Engineer: The target is the murein hydrolase activator NlpD from Betaproteobacteria, and the sequence may be just one domain of it. The binder is a nanobody of 123 residues. Both are numbered one by one along the chain shown, so the numbers do not follow an antibody scheme.
Target sequence: MAWAWPTEGKMTKGYSDSNKGIEISGRMGQPVLAAGDGKVVYSGAGLRGYGKLIIIKHNKTFLSAYAHNSQLLVKEGQTVKKGQKIAEMGNTDADQVKLHFEIRRYGKPVDPMQYLEHKS
Starting nanobody: QVQLQESGGGLVQAGGSLRLSCAASERSPSIYLMGWFRQAPGREREFLAQIYLTIPLEYYAESVKDRTTISRDNAKNTVYLEMNNLNADDTGIYFCAASEIFFAYRESLYNYWGQGTQVTVSS

The two are predicted to dock like this:
């Protein structure tokens, strides 16, 4: 599958042993977009440290997670398309306004920079 | 505090199926997922499958995905493993495990373990 960037902004923290995804700075309320087609399997705030969180299952192999949102615009069970607005950026359970974005392959975190499309 | 009890192991003929159960002693809101592992004689323990308890998400090891199903019955605090078309390489001790970590992608991230149940595949 082809992965789109989930939001605009500067990457302020990359994938590492201590960071299971990437962090992208932006403004409160900034659009957060689905990085690929899929089904929303989680939309809520029940995981401490993630704030308002969306998880999308794309296929048998991959899921993506979108953390720290100020508002969630999609519900569990909903089908989404790549580039669809699914949330608004926030600072829930975070010390600044940002998106924490993860890609997981069979549940394992992977470096999203290996998958995301090259920006033009 | 959560205790896991596997059942359903034993002797199975090659080409047959196994159906294992893992009962948790109580429902715990801090447990996000449960999984199955196995250890063949002389081998390291290997991941087979995991299932989330409150969302419709399951993962399978590539080597067994075509013949394996993990499922849950939350009312009974029980997770099941079904595996078909067994062969001698499926012989081993099968372990149930549970995790308080939402993205538990490897064995060291599972907090609770059952004692295991032996499955022996005969030809």
């Amino acid at each position: 599958m082809a992965w789109a960037w989930p939001t605009e902004g500067k990457m302020t923290k990359g994938y590492s042993d201590s960071n299971k995804g990437i962090e992208i700075s932006g403004r409160m309320g900034q659009p957060v977009l689905a990085a690929g087609d899929g089904k929303v399997v989680y939309s809520g705030a029940g995981l401490r440290g993630y704030g308002k969180l969306i998880i999308i299952k794309h296929n048998k192999t991959f899921l993506s997670a979108y953390a720290h949102n100020s508002q969630l615009l999609v519900k569990e069970g909903q089908t989404v398309k790549k580039g669809q607005k699914i949330a608004e950026m926030g600072n829930t359970d975070a010390d600044q306004v940002k998106l924490h974005f993860e890609i997981r392959r069979y549940g394992k975190p992977v470096d999203p920079m290996q998958y995301l499309e090259h920006k033009s | 505090q959560v205790q896991l009890q596997e059942s359903g192991g034993g002797l199975v003929q090659a080409g047959g199926s196994l159906r294992l159960s893992c009962a948790a002693s109580e429902r715990s809101p801090s447990i996000y997922l449960m999984g199955w592992f196995r250890q063949a004689p002389g081998r390291e323990r290997e991941f087979l499958a995991q299932i989330y308890l409150t969302i419709p998400l399951e993962y399978y090891a590539e080597s067994v995905k075509d013949r394996t199903t993990i499922s849950r019955d939350n009312a009974k605090n029980t997770v099941y493993l079904e595996m078909n078309n067994l062969n001698a390489d499926d012989t081993g001790i099968y372990f149930c495990a549970a995790s308080e970590i939402f993205f538990a992608y490897r064995e060291s991230l599972y907090n609770y373990w059952g004692q295991g149940t032996q499955v022996t595949v005969s030809s």
Where does the nanobody sit, and how far can we trust the picture?

Analyst: The structures and the outcomes alike are computed, not measured, so experiments could tell a different story. In the model, the site is a patch of strands edged by loops. Val41, Tyr42, Ile55, Lys57, Leu63, Arg104 and Arg105 of the target lie in strands, while Leu47, Tyr50, Tyr106, Gly107, Lys108 and Pro109 lie in loops. It is greasy in places, with a good deal of positive charge around it.

The starting nanobody covers it with three loops. In CDR1, Tyr32 rests on target Leu47. In CDR2, Ile55 sits on Tyr42, Leu57 on Lys57 and Leu63, and Tyr59 on Leu63, Tyr106 and Gly107. In CDR3, Phe102 covers Leu47 and Ile55, Phe103 lies against Tyr50, Ile55 and Arg104, and Tyr105 meets Lys108 and Pro109. Framework residue Glu62 hydrogen-bonds to Tyr106.

Engineer: Begin in CDR2, with a variant carrying two mutations, Leu57 to Phe and Glu58 to Asp. How does it do?

Analyst: It comes out behind in the prediction, so the starting design remains the running best. Leu57 packs against target Lys57 and Leu63, and Glu58 only grazes Lys57. The model finds no reliable placement for either new side chain, so their contacts can't be read. Phe is bulkier and stiffer than Leu and may fit this spot less well, but with two mutations together neither can be singled out.

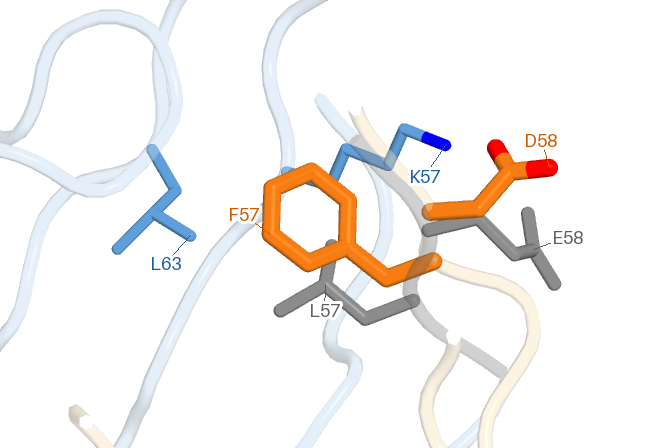
Leu57 to Phe and Glu58 to Asp on the binder, with the old side chains in gray, the new ones in orange and target residues Lys57 and Leu63 in blue. Here and below, any dashes link polar atoms that lie close in one sampled model; a bond that most other predictions lack is treated as absent in the text.

Engineer: The next variant stays in CDR2 and pairs Pro56 to Glu with Tyr59 to Glu. What does the model make of two new acids?

Analyst: It is less likely to bind, by the model, and it is set aside. Pro56 makes slight contact with target Val41, while Tyr59 lies across Leu63, Tyr106 and Gly107. Neither Glu is placed with confidence. A plausible cost is putting charge beside apolar Val41, though the pair can't be untangled. The positive residues nearby evidently don't guarantee that an added acid helps.

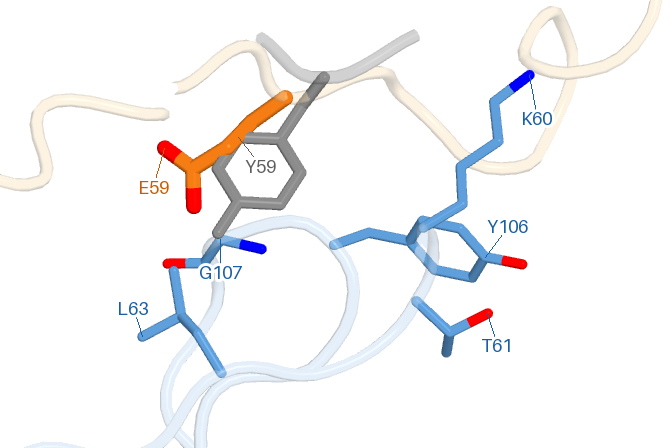
Tyr59 to Glu on the binder, drawn with target residues Lys60, Thr61, Leu63, Tyr106 and Gly107.

Engineer: Position 59 comes up again, this time as Tyr59 to Asn, together with Ile31 to Val in CDR1. Where does that leave us?

Analyst: This variant is strongly favored by the calculation and becomes the running best. Asn59 gives up the packing on target Leu63 but keeps Tyr106 and Gly107, and it gains a hydrogen bond to Lys57. Around it, the backbone of Glu58 now hydrogen-bonds to Lys57, and Glu62 forms a salt bridge with Arg105 while packing on Tyr106. A small polar side chain probably suits this lysine-lined edge better than a large ring. Residue 31 has no steady contact with the target before or after, so its share of the gain is unknown.

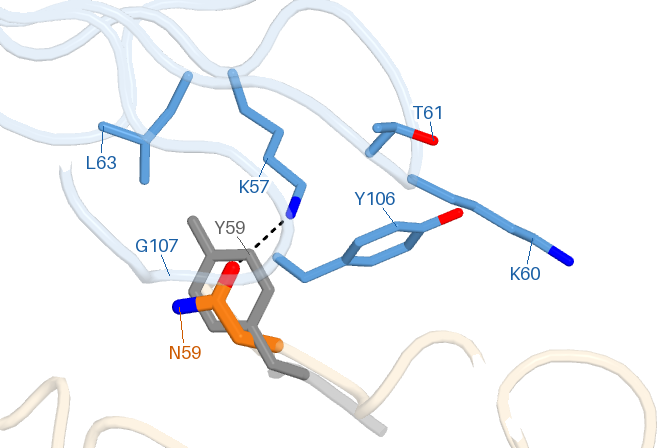
Tyr59 to Asn on the binder, drawn with target residues Lys57, Lys60, Thr61, Leu63, Tyr106 and Gly107.

Engineer: Moving to CDR3, Glu100 to Arg reverses a charge. Does it matter?

Analyst: The predicted effect is positive, and the mutation is carried forward. The contacts don't say why: neither Glu100 nor Arg100 steadily touches the target. Any explanation would have to lie beyond direct contact, and nothing here identifies it.

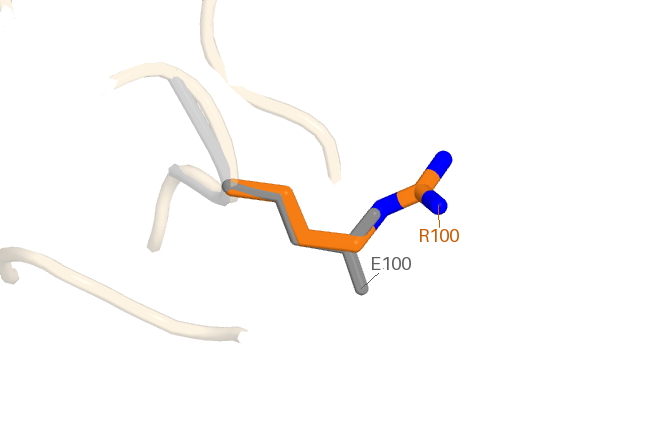
Glu100 to Arg on the binder, where no target residue is close enough to be drawn.

Engineer: Back in CDR2, what about Leu57 to Pro?

Analyst: That one is computed to be strongly unfavorable, and the running best is unchanged. Leu57 fills the space against target Leu63 and the side chain of Lys57. With Pro there, the model no longer settles on a trustworthy arrangement. Pro is smaller and more rigid, so it likely can't supply the same greasy contact.

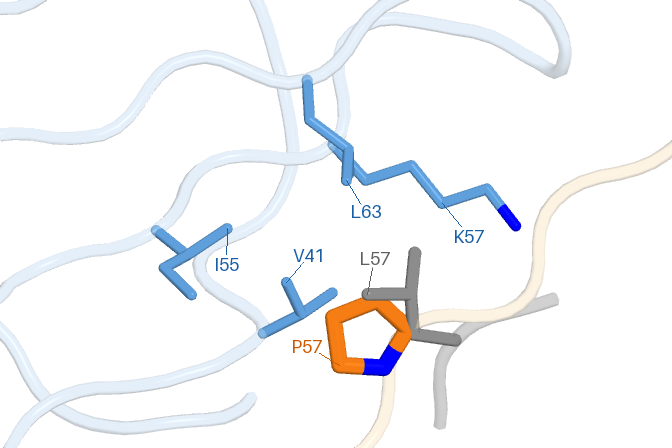
Leu57 to Pro on the binder, drawn with target residues Val41, Ile55, Lys57 and Leu63.

Engineer: Tyr105, in CDR3, sits by the loop at Lys108 and Pro109. What happens with Tyr105 to His?

Analyst: It falls far behind in the prediction, and Tyr105 stays. In the running best, Tyr105 packs on target Lys108 and Pro109 and also hydrogen-bonds to Lys20. His105 keeps the packing but loses that hydrogen bond. The loss is the visible difference, yet it may not account for so large a drop. His is also a smaller ring, which could weaken the contact that remains.

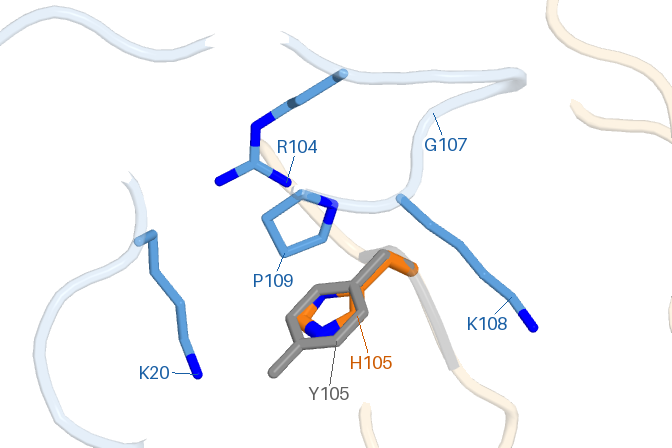
Tyr105 to His on the binder, drawn with target residues Lys20, Arg104, Gly107, Lys108 and Pro109.

Engineer: And Phe102 to Val, a few residues earlier in the same loop?

Analyst: The calculation disfavors it heavily, so Phe102 is kept. The Phe ring covers target Leu47 and Ile55, two apolar side chains. Val is apolar too, but much smaller, and the model can't place it confidently. The inference is that this pocket needs bulk as well as greasiness.

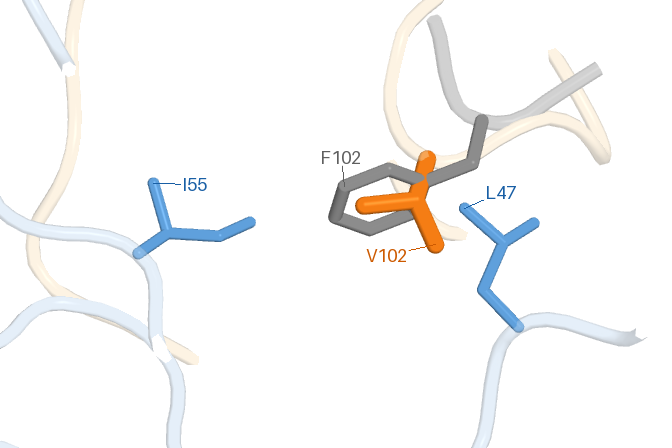
Phe102 to Val on the binder, drawn with target residues Leu47 and Ile55.

Engineer: Its neighbor Phe103 lies near Tyr50, Ile55 and Arg104. How does Phe103 to Trp turn out?

Analyst: This variant comes out ahead in the prediction and is the new running best. Trp103 holds on to target Tyr50, Ile55 and Arg104, adds packing on Leu63, and makes a hydrogen bond to Tyr50. Its larger aromatic surface, with a polar NH that Phe lacks, plausibly explains the gain. Tyr105 loses its hydrogen bond to Lys20 here, yet the variant still improves, so that bond doesn't look indispensable.

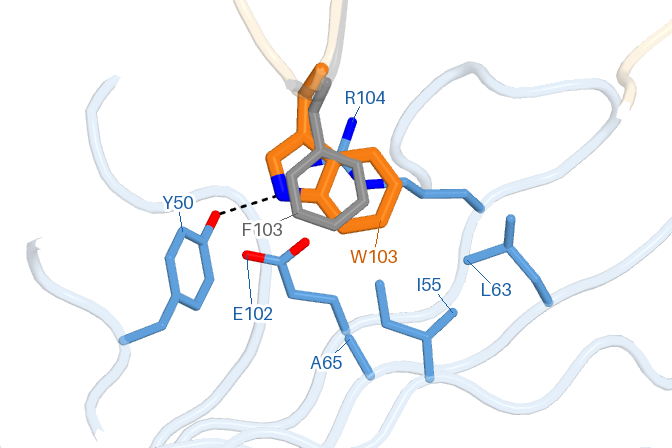
Phe103 to Trp on the binder, drawn with target residues Tyr50, Ile55, Leu63, Ala65, Glu102 and Arg104.

Engineer: Then test the same position with something very different, Trp103 to Asp.

Analyst: By the model, it is much less likely to bind, and Trp103 stays. Asp is small, charged and without a ring, so it can't reproduce the broad packing on target Tyr50, Ile55, Leu63 and Arg104. No dependable pose emerges for it. Having Arg104 nearby doesn't appear to compensate for the lost aromatic surface.

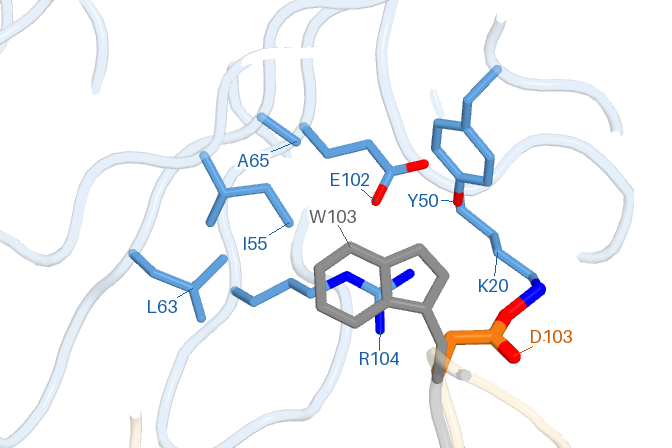
Trp103 to Asp on the binder, drawn with target residues Lys20, Tyr50, Ile55, Leu63, Ala65, Glu102 and Arg104.

Engineer: Further along CDR3, Leu109 to Gln swaps a greasy residue for a polar one. Is there any effect?

Analyst: The predicted effect is essentially neutral, and the running best keeps Leu109. Neither side chain has a steady contact with the target, which fits the flat result. This position seems to have little say in binding, as far as the model can tell.

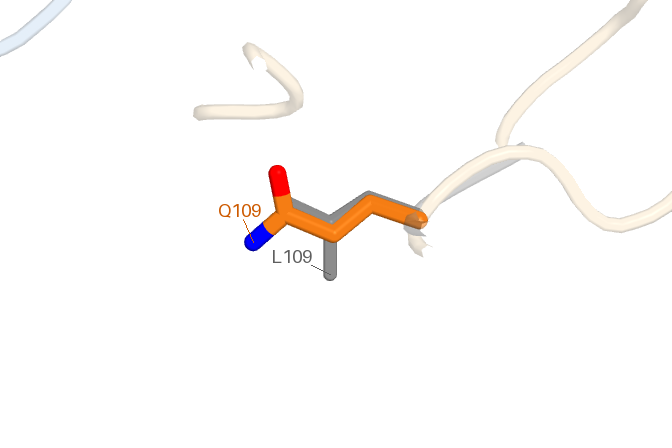
Leu109 to Gln on the binder, where no target residue is close enough to be drawn.

Engineer: Residue 59 changed alongside residue 31 earlier. What does Asn59 to Tyr do by itself?

Analyst: Putting Tyr back is computed to be strongly unfavorable, so Asn59 remains. Asn59 hydrogen-bonds to target Lys57 and packs on Tyr106 and Gly107, whereas the restored Tyr has no confident placement. Because this is a single mutation, it shows that Asn itself matters in the present design, most likely as a compact polar partner for Lys57.

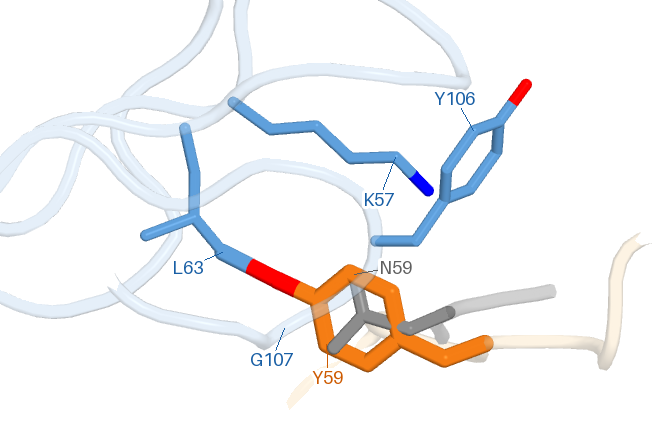
Asn59 to Tyr on the binder, drawn with target residues Lys57, Leu63, Tyr106 and Gly107.

Engineer: The next variant changes two loops at once, with Tyr32 to Leu in CDR1 and Ile55 to Glu in CDR2. What is the verdict?

Analyst: It lands far behind in the prediction and is dropped. Tyr32 packs on target Leu47, and Ile55 on Tyr42; the model is unsure of both replacements. Setting a charged Glu against the Tyr42 ring is a likely cost, but the variant can't show how much of the drop belongs to either mutation.

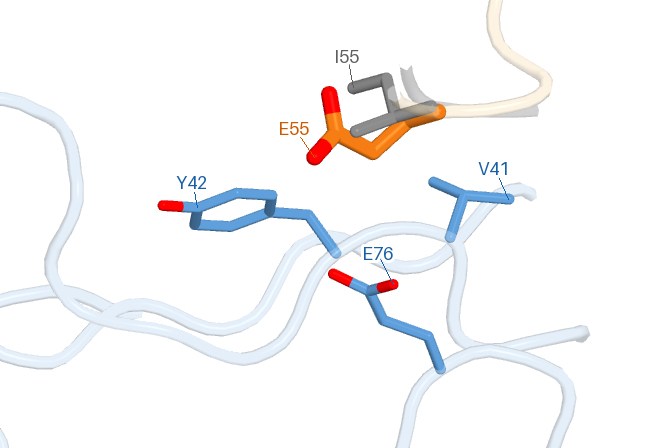
Ile55 to Glu on the binder, drawn with target residues Val41, Tyr42 and Glu76.

Engineer: Suppose position 55 stays greasy but grows, with Ile55 to Trp alone.

Analyst: The calculation disfavors this strongly as well, and Ile55 holds its place. Ile is a medium-sized apolar side chain resting on target Tyr42. Trp offers more aromatic surface but yields no confident arrangement, so it is probably too large for the room available here.

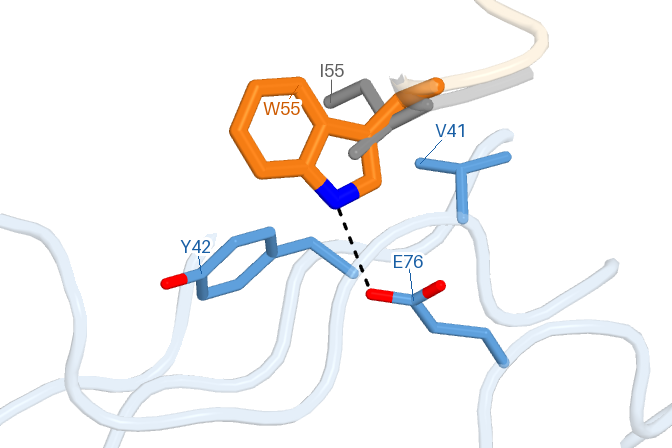
Ile55 to Trp on the binder, drawn with target residues Val41, Tyr42 and Glu76.

Engineer: And position 32 on its own, as Tyr32 to Asn?

Analyst: The predicted effect is strongly negative, and Tyr32 stays. Its ring packs on target Leu47. Asn is smaller and more polar, a poor match for a leucine, and the model can't position it reliably. Asn works at 59, beside a lysine, but not here.

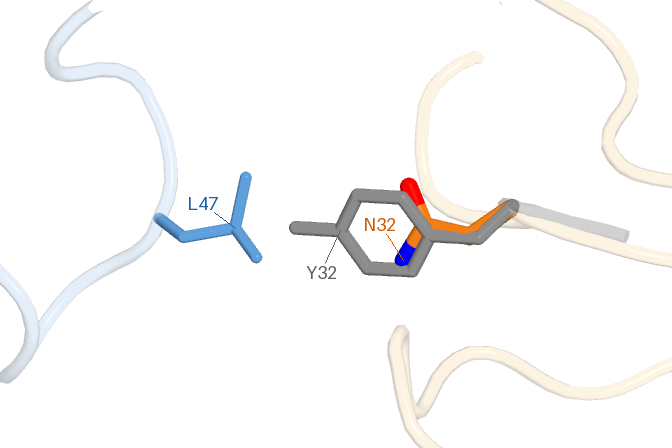
Tyr32 to Asn on the binder, drawn with target residue Leu47.

Engineer: Leu57 to Pro was tried before Trp103 arrived. Does it fare differently in the present design?

Analyst: No, it is again much less likely to bind, by the model, and Leu57 is retained. Leu57 now packs on target Val41 as well as Lys57 and Leu63, and Pro again leaves the model without a clear answer. The same inference holds: Pro is too small and rigid to replace that contact.

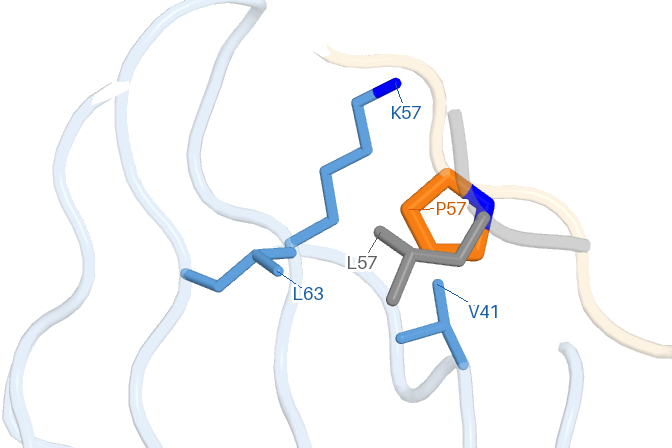
Leu57 to Pro on the binder, drawn with target residues Val41, Lys57 and Leu63.

Engineer: Glu58 to Asp was paired with a change at 57 at the outset. How does it look alone?

Analyst: It is computed to be strongly unfavorable, so Glu58 stays. The contacts don't explain this. The backbone of residue 58 hydrogen-bonds to target Lys57 with either side chain. Asp has the same charge and is only slightly shorter, so the cause remains open.

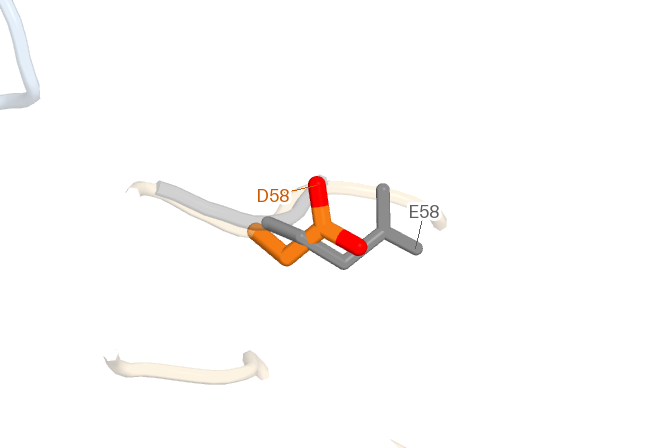
Glu58 to Asp on the binder, where no target residue is close enough to be drawn.

Engineer: Now a pair in CDR2, Ile55 to Arg with Leu57 to Phe. Could a charge at 55 find a partner?

Analyst: It finds one, yet the variant comes out far behind in the prediction and is not adopted. Arg55 still packs on target Tyr42 and adds a salt bridge with Glu76. Phe57 keeps Val41 and Leu63 but loses Lys57. That lost packing may contribute, though the two mutations can't be separated, and a new salt bridge plainly doesn't ensure a better prediction.

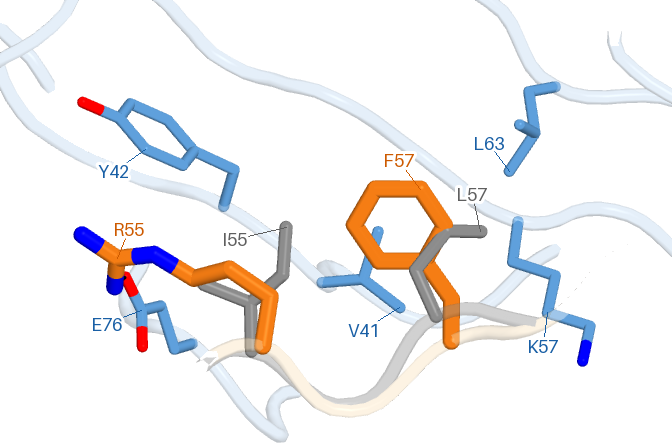
Leu57 to Phe and Ile55 to Arg on the binder, drawn with target residues Val41, Tyr42, Lys57, Leu63 and Glu76.

Engineer: So which design stands at the end, and how does it differ from the start?

Analyst: The overall best is the variant that introduced Trp103. It carries Ile31 to Val, Tyr59 to Asn, Glu100 to Arg and Phe103 to Trp, and it is predicted to be far better than the starting design, with a confidently modelled interface. Whether it binds in reality is unknown.
Final nanobody: QVQLQESGGGLVQAGGSLRLSCAASERSPSVYLMGWFRQAPGREREFLAQIYLTIPLENYAESVKDRTTISRDNAKNTVYLEMNNLNADDTGIYFCAASRIFWAYRESLYNYWGQGTQVTVSS

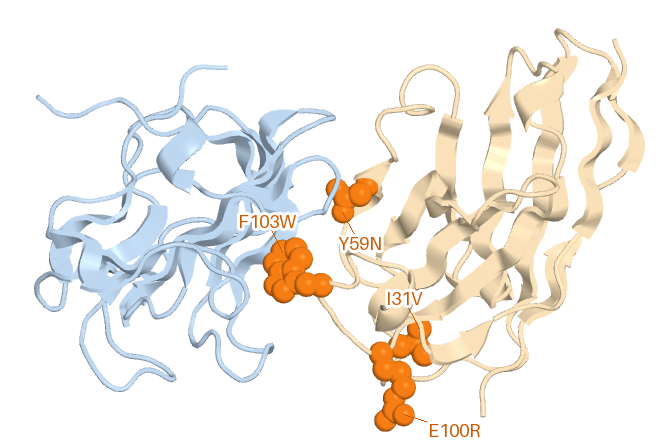
The whole final complex, with the target in pale blue, the binder in pale orange and the side chains that differ from the start as orange spheres.

Engineer: What, then, does this target want from a binder?

Analyst: The predictions favor a greasy, well-filled center with polar contacts at the edge. In CDR3, position 103 wants a large aromatic: Trp is preferred to Phe, and Asp fares badly. Position 102 favors Phe over the smaller Val, against target Leu47 and Ile55. Tyr is preferred to His at 105, beside Lys108 and Pro109, though its hydrogen bond to Lys20 seems dispensable.

In CDR1, Tyr32 suits Leu47 better than Asn does. In CDR2, Ile55 calls for a medium apolar side chain on Tyr42. Trp fails there alone, while Glu and Arg fail only in company, so the case against charge is less certain. Leu57 is the best choice tried against Val41, Lys57 and Leu63; Pro loses twice, and Phe loses only in pairs.

At the edge, position 59 wants a small polar residue: Asn reaches Lys57, and returning to Tyr is costly. Glu58 is worth keeping, for reasons the contacts don't reveal. Glu62 pairs with Arg105, although no variant tests it. Arg100 helps without touching the target, and 109 tolerates change.

What to avoid, then, is shrinking the side chains that fill the center, forcing extra bulk in at 55, or assuming that a new charge will pay for itself because an opposite one is close by.